The target is a DUF2786 domain-containing protein from Rubrobacteraceae.

Target sequence: MSTQHGENNRSIDRDRLLKRMSDARESGDGKQVQGALEEAKRWLSDNHVGDNSVRDAQFRLLRAFPPLR

Starting minibinder sequence: SEAKRLIKEAIRLLESEGLKSKEVLEEALNLLEKARELMEDEVIKFFIEILENEIQNLQKIVNGDDPDEEDIETISEQIKFIIERLKSLINQ

Every structure and outcome here is a computed prediction, and none rests on a binding measurement.

## Step 1: Q78I

Is the Q78I variant predicted to bind better than the starting design?

Result: No, far worse. Q78, on the binder's fourth helix, lies against the target's R55 and F59. With isoleucine there, no reliable bound arrangement emerges, so contacts cannot be compared. A branched, nonpolar side chain may fit poorly beside the arginine.

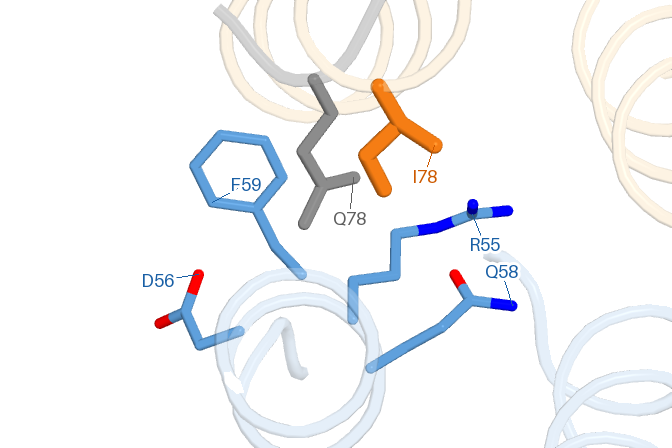
Q78I near the target's R55 and F59, with the old side chain gray, the new one orange and target residues blue. In every panel, a dashed line is a polar contact in that particular model; the text counts only contacts that most of the models share.

## Step 2: F81I+R85Y

Is predicted binding lower or higher after F81I+R85Y?

Result: Lower. In the starting binder, F81 covers the target's F59, L62 and R63, while R85 hydrogen-bonds to the backbone of L62 and F65 and touches P67. The variant cannot be placed with confidence, and either mutation could be responsible.

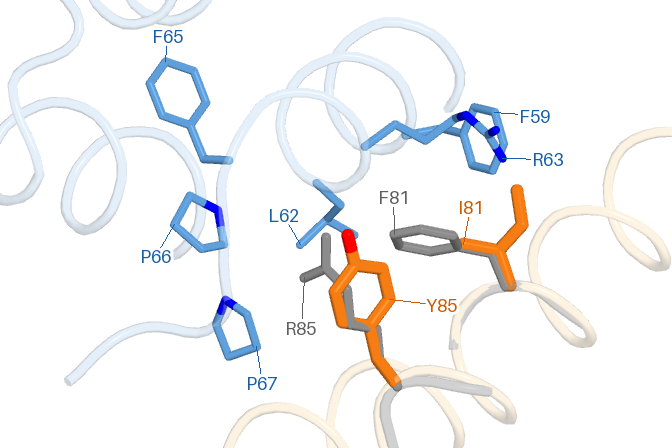
F81I+R85Y laid onto the earlier design's pose, near the target's F59, L62, R63 and P67.

## Step 3: Q78H+R85Q

What is the computed verdict on Q78H+R85Q?

Result: Beneficial, and both mutations are carried forward. The binder's H78 keeps glutamine's contacts with the target's R55 and F59, perhaps helped by a flat, polar ring. Q85 gives up arginine's backbone hydrogen bonds and only grazes the target's P67, so those bonds appear dispensable. The binder's N53 also reaches the target's S45. Neither mutation can be credited alone.

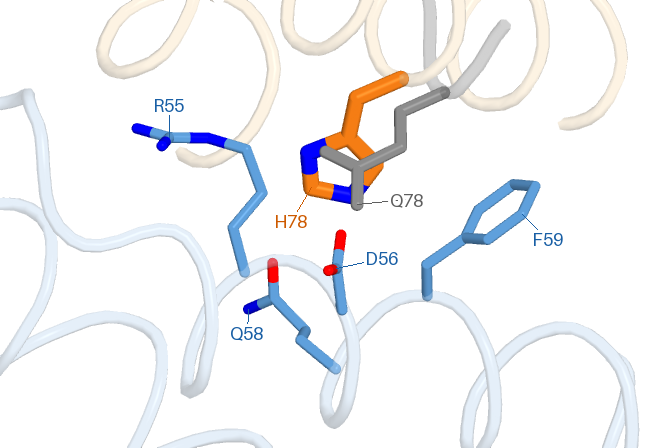
Q78H beside the target's R55 and F59.

## Step 4: N57A

Does N57A strengthen or weaken the modelled complex?

Result: It strengthens it greatly and joins the best design so far. On the binder's third helix, N57 touches the target's V49, whereas A57 touches both V49 and R55. The binder's N53 and Q56 now meet V49 too, although some other contacts lapse. A small, helix-favoring side chain probably lets this helix settle against the target's loop.

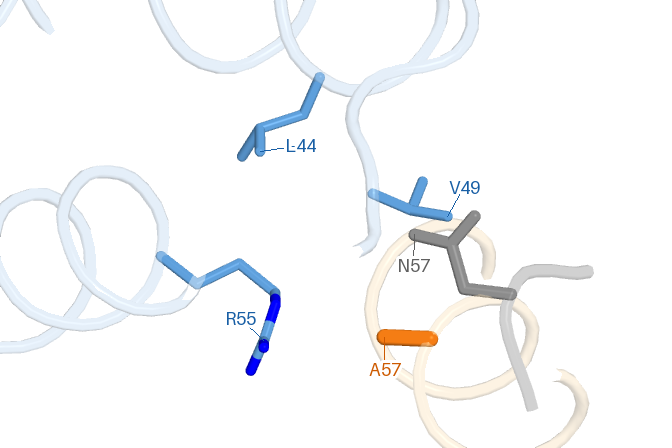
N57A beside the target's V49 and R55.

## Step 5: E49A+A57S

Is the E49A+A57S variant predicted to be the better binder?

Result: No, much worse. The binder's E49 forms a salt bridge with the target's K41, which alanine hardly reaches. S57 hydrogen-bonds to the target's H48 and R55 but leaves V49, as do the binder's N53 and Q56. The new bonds apparently do not repay these losses.

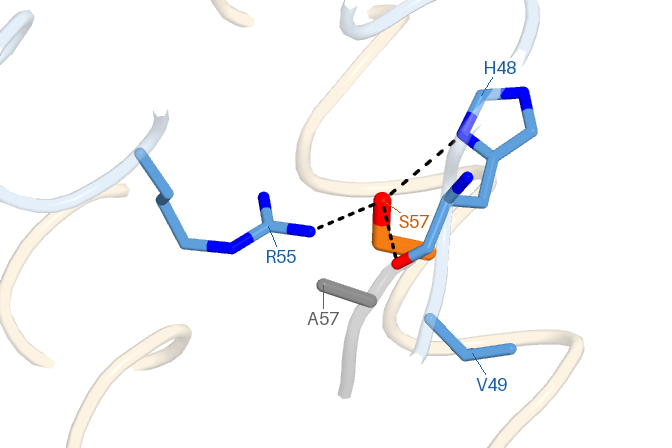
A57S near the target's H48, V49 and R55.

## Step 6: D41Q+E54S

Is computed binding lower or higher after D41Q+E54S?

Result: Much lower. D41, in a binder loop, pairs with the target's R69, while neutral Q41 finds no lasting partner. The binder's E54 rests against the target's R55, which the shorter serine only brushes. Each mutation removes an acid beside an arginine, so both may contribute.

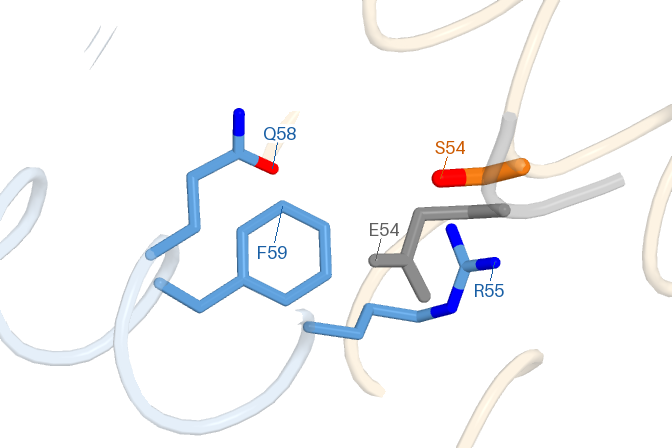
E54S near the target's R55 and F59.

## Step 7: E77V

What is the predicted verdict on E77V?

Result: Detrimental. Glutamate and valine at this fourth-helix position both only skim the target's F59, so direct contacts explain little. Farther away, the binder's N53, Q56 and A57 all lose the target's V49. Valine's poorer fit to helices, or the missing charge near the target's R63, might matter.

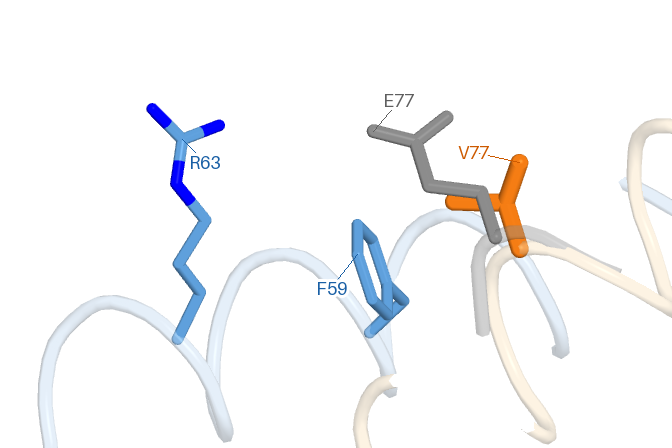
E77V near the target's F59 and R63.

## Step 8: F47Q+F81P

Does F47Q+F81P strengthen or weaken the predicted complex?

Result: It weakens it severely. The binder's F47 sits against the target's L62 and P67, where glutamine makes only faint contact. P81 keeps the target's F59 but loses L62 and R63. Removing both rings probably uncovers this largely nonpolar patch, and proline may also distort the fourth helix.

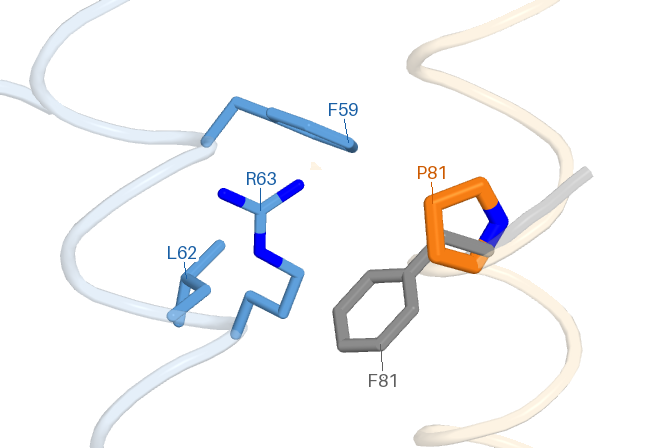
F81P near the target's F59, L62 and R63.

## Step 9: I75K+L89K

Is I75K+L89K expected to give a better binder?

Result: No, a far worse one. The binder's I75 leans on the target's R55. Lysine keeps that contact and hydrogen-bonds to the target's N52, but brings a positive charge close to the arginine. At binder position 89, a glancing contact with the target's R69 gives way to contact with P67. Repulsion is plausible, though the mutations are not separated.

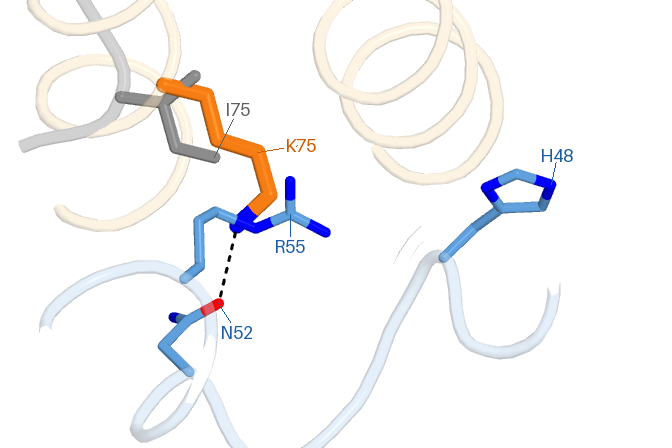
I75K beside the target's N52 and R55.

## Step 10: F46A+F47I

Is modelled binding lower or higher after F46A+F47I?

Result: Far lower. The binder's F46 spans the target's L37, E38, K41 and L62, with F47 alongside on L62 and P67. The variant docks differently, with A46 just grazing L62 and P67 and I47 moving to F59. The two bulky side chains together probably help fix the binder's position.

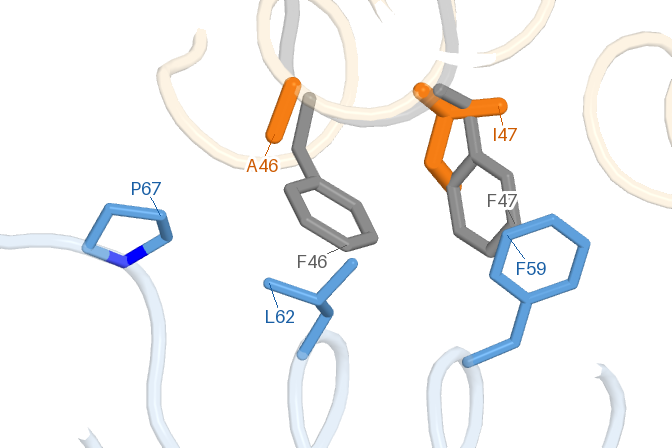
F46A+F47I with the old binder laid onto the new pose, near the target's F59, L62 and P67.

## Step 11: A57H+H78F

What is the computed verdict on A57H+H78F?

Result: Detrimental. The binder's H57 hydrogen-bonds to the target's R55 and the backbone of L44, and F78 extends from the target's F59 to R55, Q58 and L62. However, binder positions 53, 56 and 57 all leave the target's V49. That loss may outweigh the added contacts.

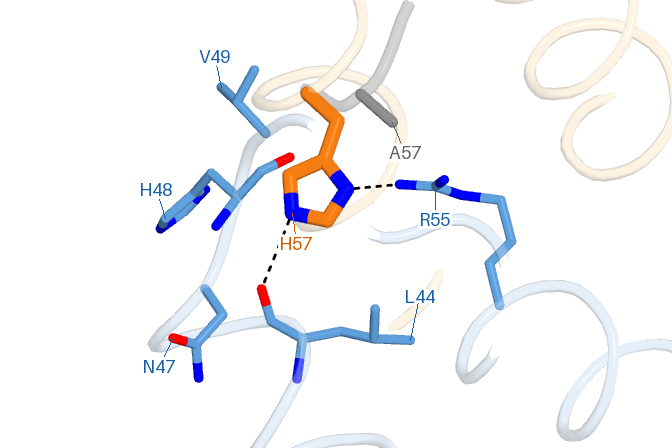
A57H among the target's L44, H48, V49 and R55.

## Step 12: I50M+A57V

Does I50M+A57V strengthen or weaken the modelled complex?

Result: It weakens it sharply. At binder position 50, methionine meets the same target residues as isoleucine: K41, Q58 and L62. V57 keeps the target's V49 but loses R55, and the binder's Q56 slips off V49. These modest changes hardly explain so large a drop, though valine's bulk or methionine's flexibility may contribute.

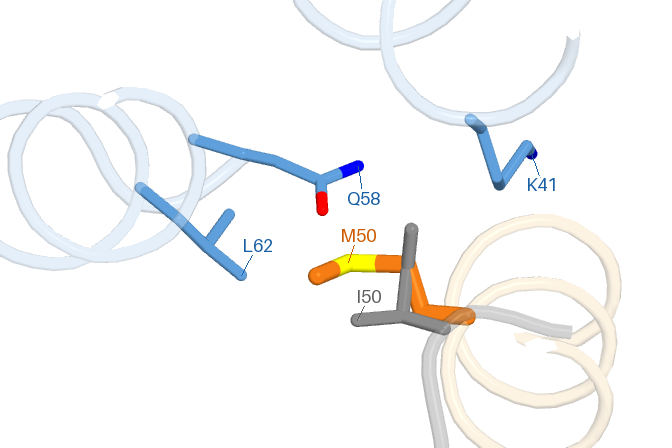
I50M beside the target's K41, Q58 and L62.

## Step 13: E49L+A57F

Is the E49L+A57F variant predicted to bind better?

Result: No, far worse. The binder's L49 still touches the target's K41 but cannot form glutamate's salt bridge. F57 adds the target's G50 to its contacts with V49 and R55, while the binder's N53 and Q56 lose V49. The ring may prop the helix away, compounding the lost charge pair.

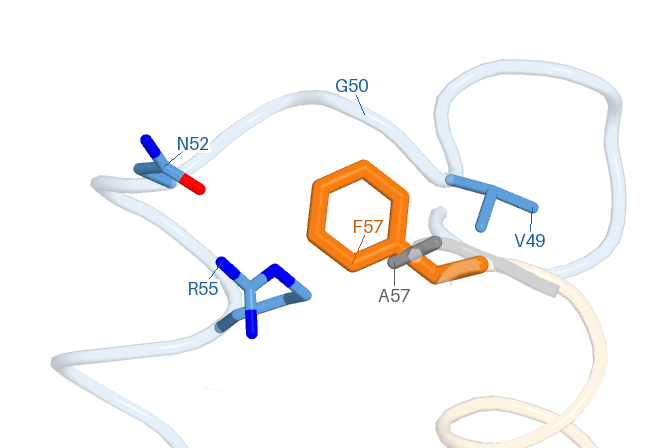
A57F near the target's V49, G50 and R55.

## Step 14: I44F+A57E

Is predicted binding lower or higher after I44F+A57E?

Result: Much lower. The binder's I44 only brushes the target's R69, and F44 makes no stable target contact. E57 gains a salt bridge with the target's R55, but it leaves V49 along with the binder's N53 and Q56. The lost packing may matter more than the bridge, or F44 may disturb the binder's own fold.

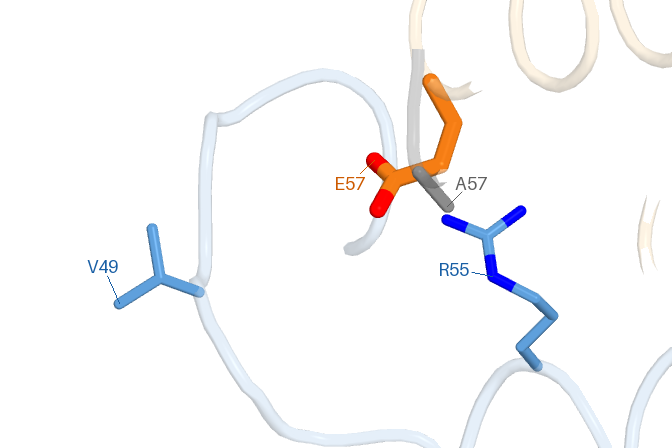
A57E beside the target's V49 and R55.

## Step 15: F46L

What is the predicted verdict on F46L?

Result: Detrimental. The binder's L46 retains the target's L37, E38 and K41 but falls short of L62, which phenylalanine reaches. The binder's I82 picks up L62, while its Q56 loses the target's V49. Leucine seems to fill this site less completely with the neighboring residues as they are.

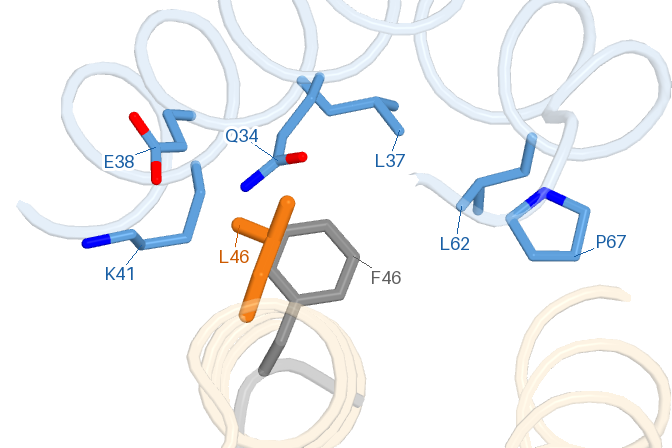
F46L near the target's L37, E38, K41 and L62.

## Step 16: F46L+F47Y

Does F46L+F47Y strengthen or weaken the computed complex?

Result: It strengthens it, and both mutations are carried forward. The binder's L46 makes the same contacts as in the previous step, and Y47 keeps phenylalanine's hold on the target's L62 and P67. The binder's N53 now hydrogen-bonds to the target's S45, and its E77 forms a salt bridge with R63. Since F46L alone is predicted to hurt, F47Y makes the difference in this pairing, perhaps through a subtle shift in seating.

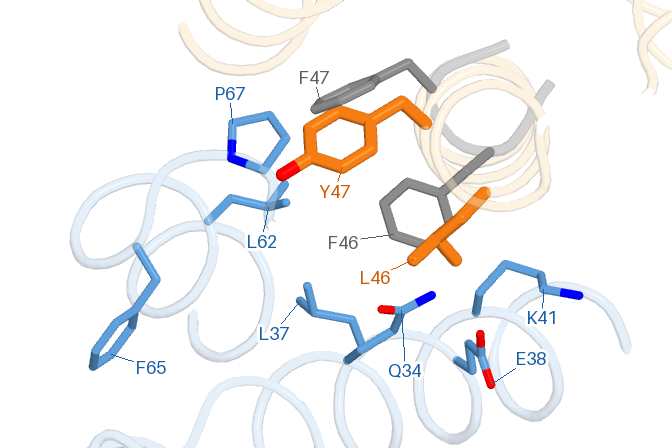
F46L+F47Y near the target's L37, E38, K41, L62 and P67.

## Step 17: L46K+I75L

Is L46K+I75L predicted to give a better binder?

Result: No, a much worse one. The binder's K46 loses the target's L37 and only skims Q34, E38 and K41, while L75 preserves isoleucine's contact with R55. The contacts point to lysine, which replaces nonpolar packing with a charge near the target's K41, but I75L may share the blame.

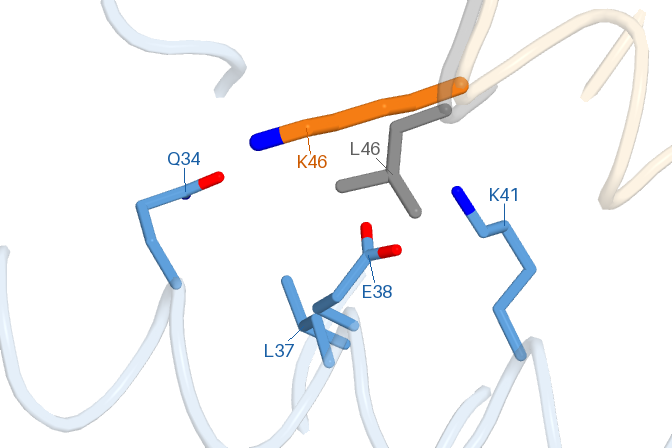
L46K near the target's Q34, L37, E38 and K41.

## Step 18: L46Q

Is expected binding lower or higher after L46Q?

Result: Lower. The binder's Q46 hydrogen-bonds to the target's Q34 but abandons leucine's contacts with L37, E38 and K41. The binder's N53 and Q56 also lose the target's V49. An exposed hydrogen bond seems a poor trade for nonpolar packing here.

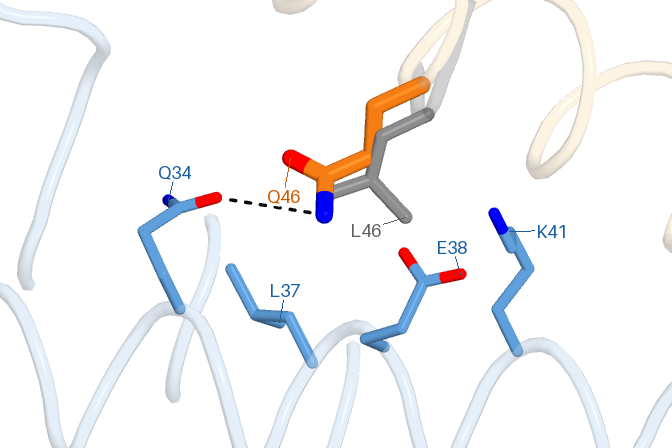
L46Q near the target's Q34, L37, E38 and K41.

## What the target wants

The best design overall comes from step 16 and carries F46L+F47Y+N57A+Q78H+R85Q. It has a confidently modelled interface and is predicted to bind far better than the start.

Final sequence: SEAKRLIKEAIRLLESEGLKSKEVLEEALNLLEKARELMEDEVIKLYIEILENEIQALQKIVNGDDPDEEDIETISEHIKFIIEQLKSLINQ

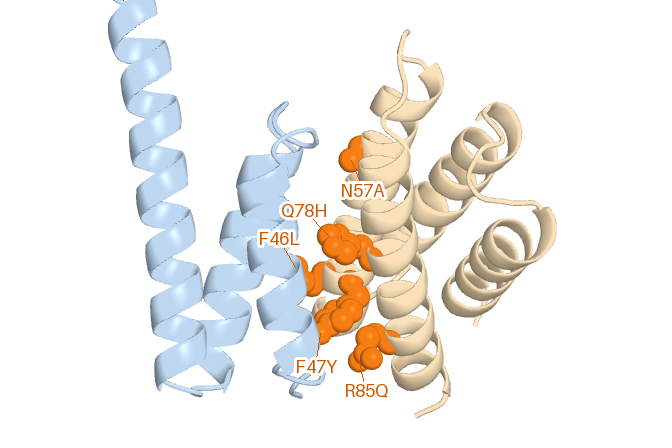
The final complex, with the target pale blue, the binder pale orange and side chains that differ from the start as orange spheres.

The predictions favor nonpolar cover from the binder's third and fourth helices. Aromatic rings at binder positions 47 and 81 lie over the target's F59, L62 and P67, supported by I50 and I82. Binder position 46 needs a sizable hydrophobic side chain against the target's L37, with leucine favored only alongside Y47. Histidine at 78, introduced together with Q85, meets the target's F59.

Alanine at binder position 57 is the clearest single gain, apparently letting N53 and Q56 gather around the target's V49. Every replacement for it fares worse, although each comes with a second mutation.

Around these patches, the predictions favor acids facing the target's basic residues: the binder's D41 with R69, E49 with K41, E54 with R55 and E77 with R63. They argue against removing those acids, placing lysine near the target's K41 or R55, putting isoleucine at binder position 78 or proline within a helix, and trading close nonpolar packing for extra polar contacts.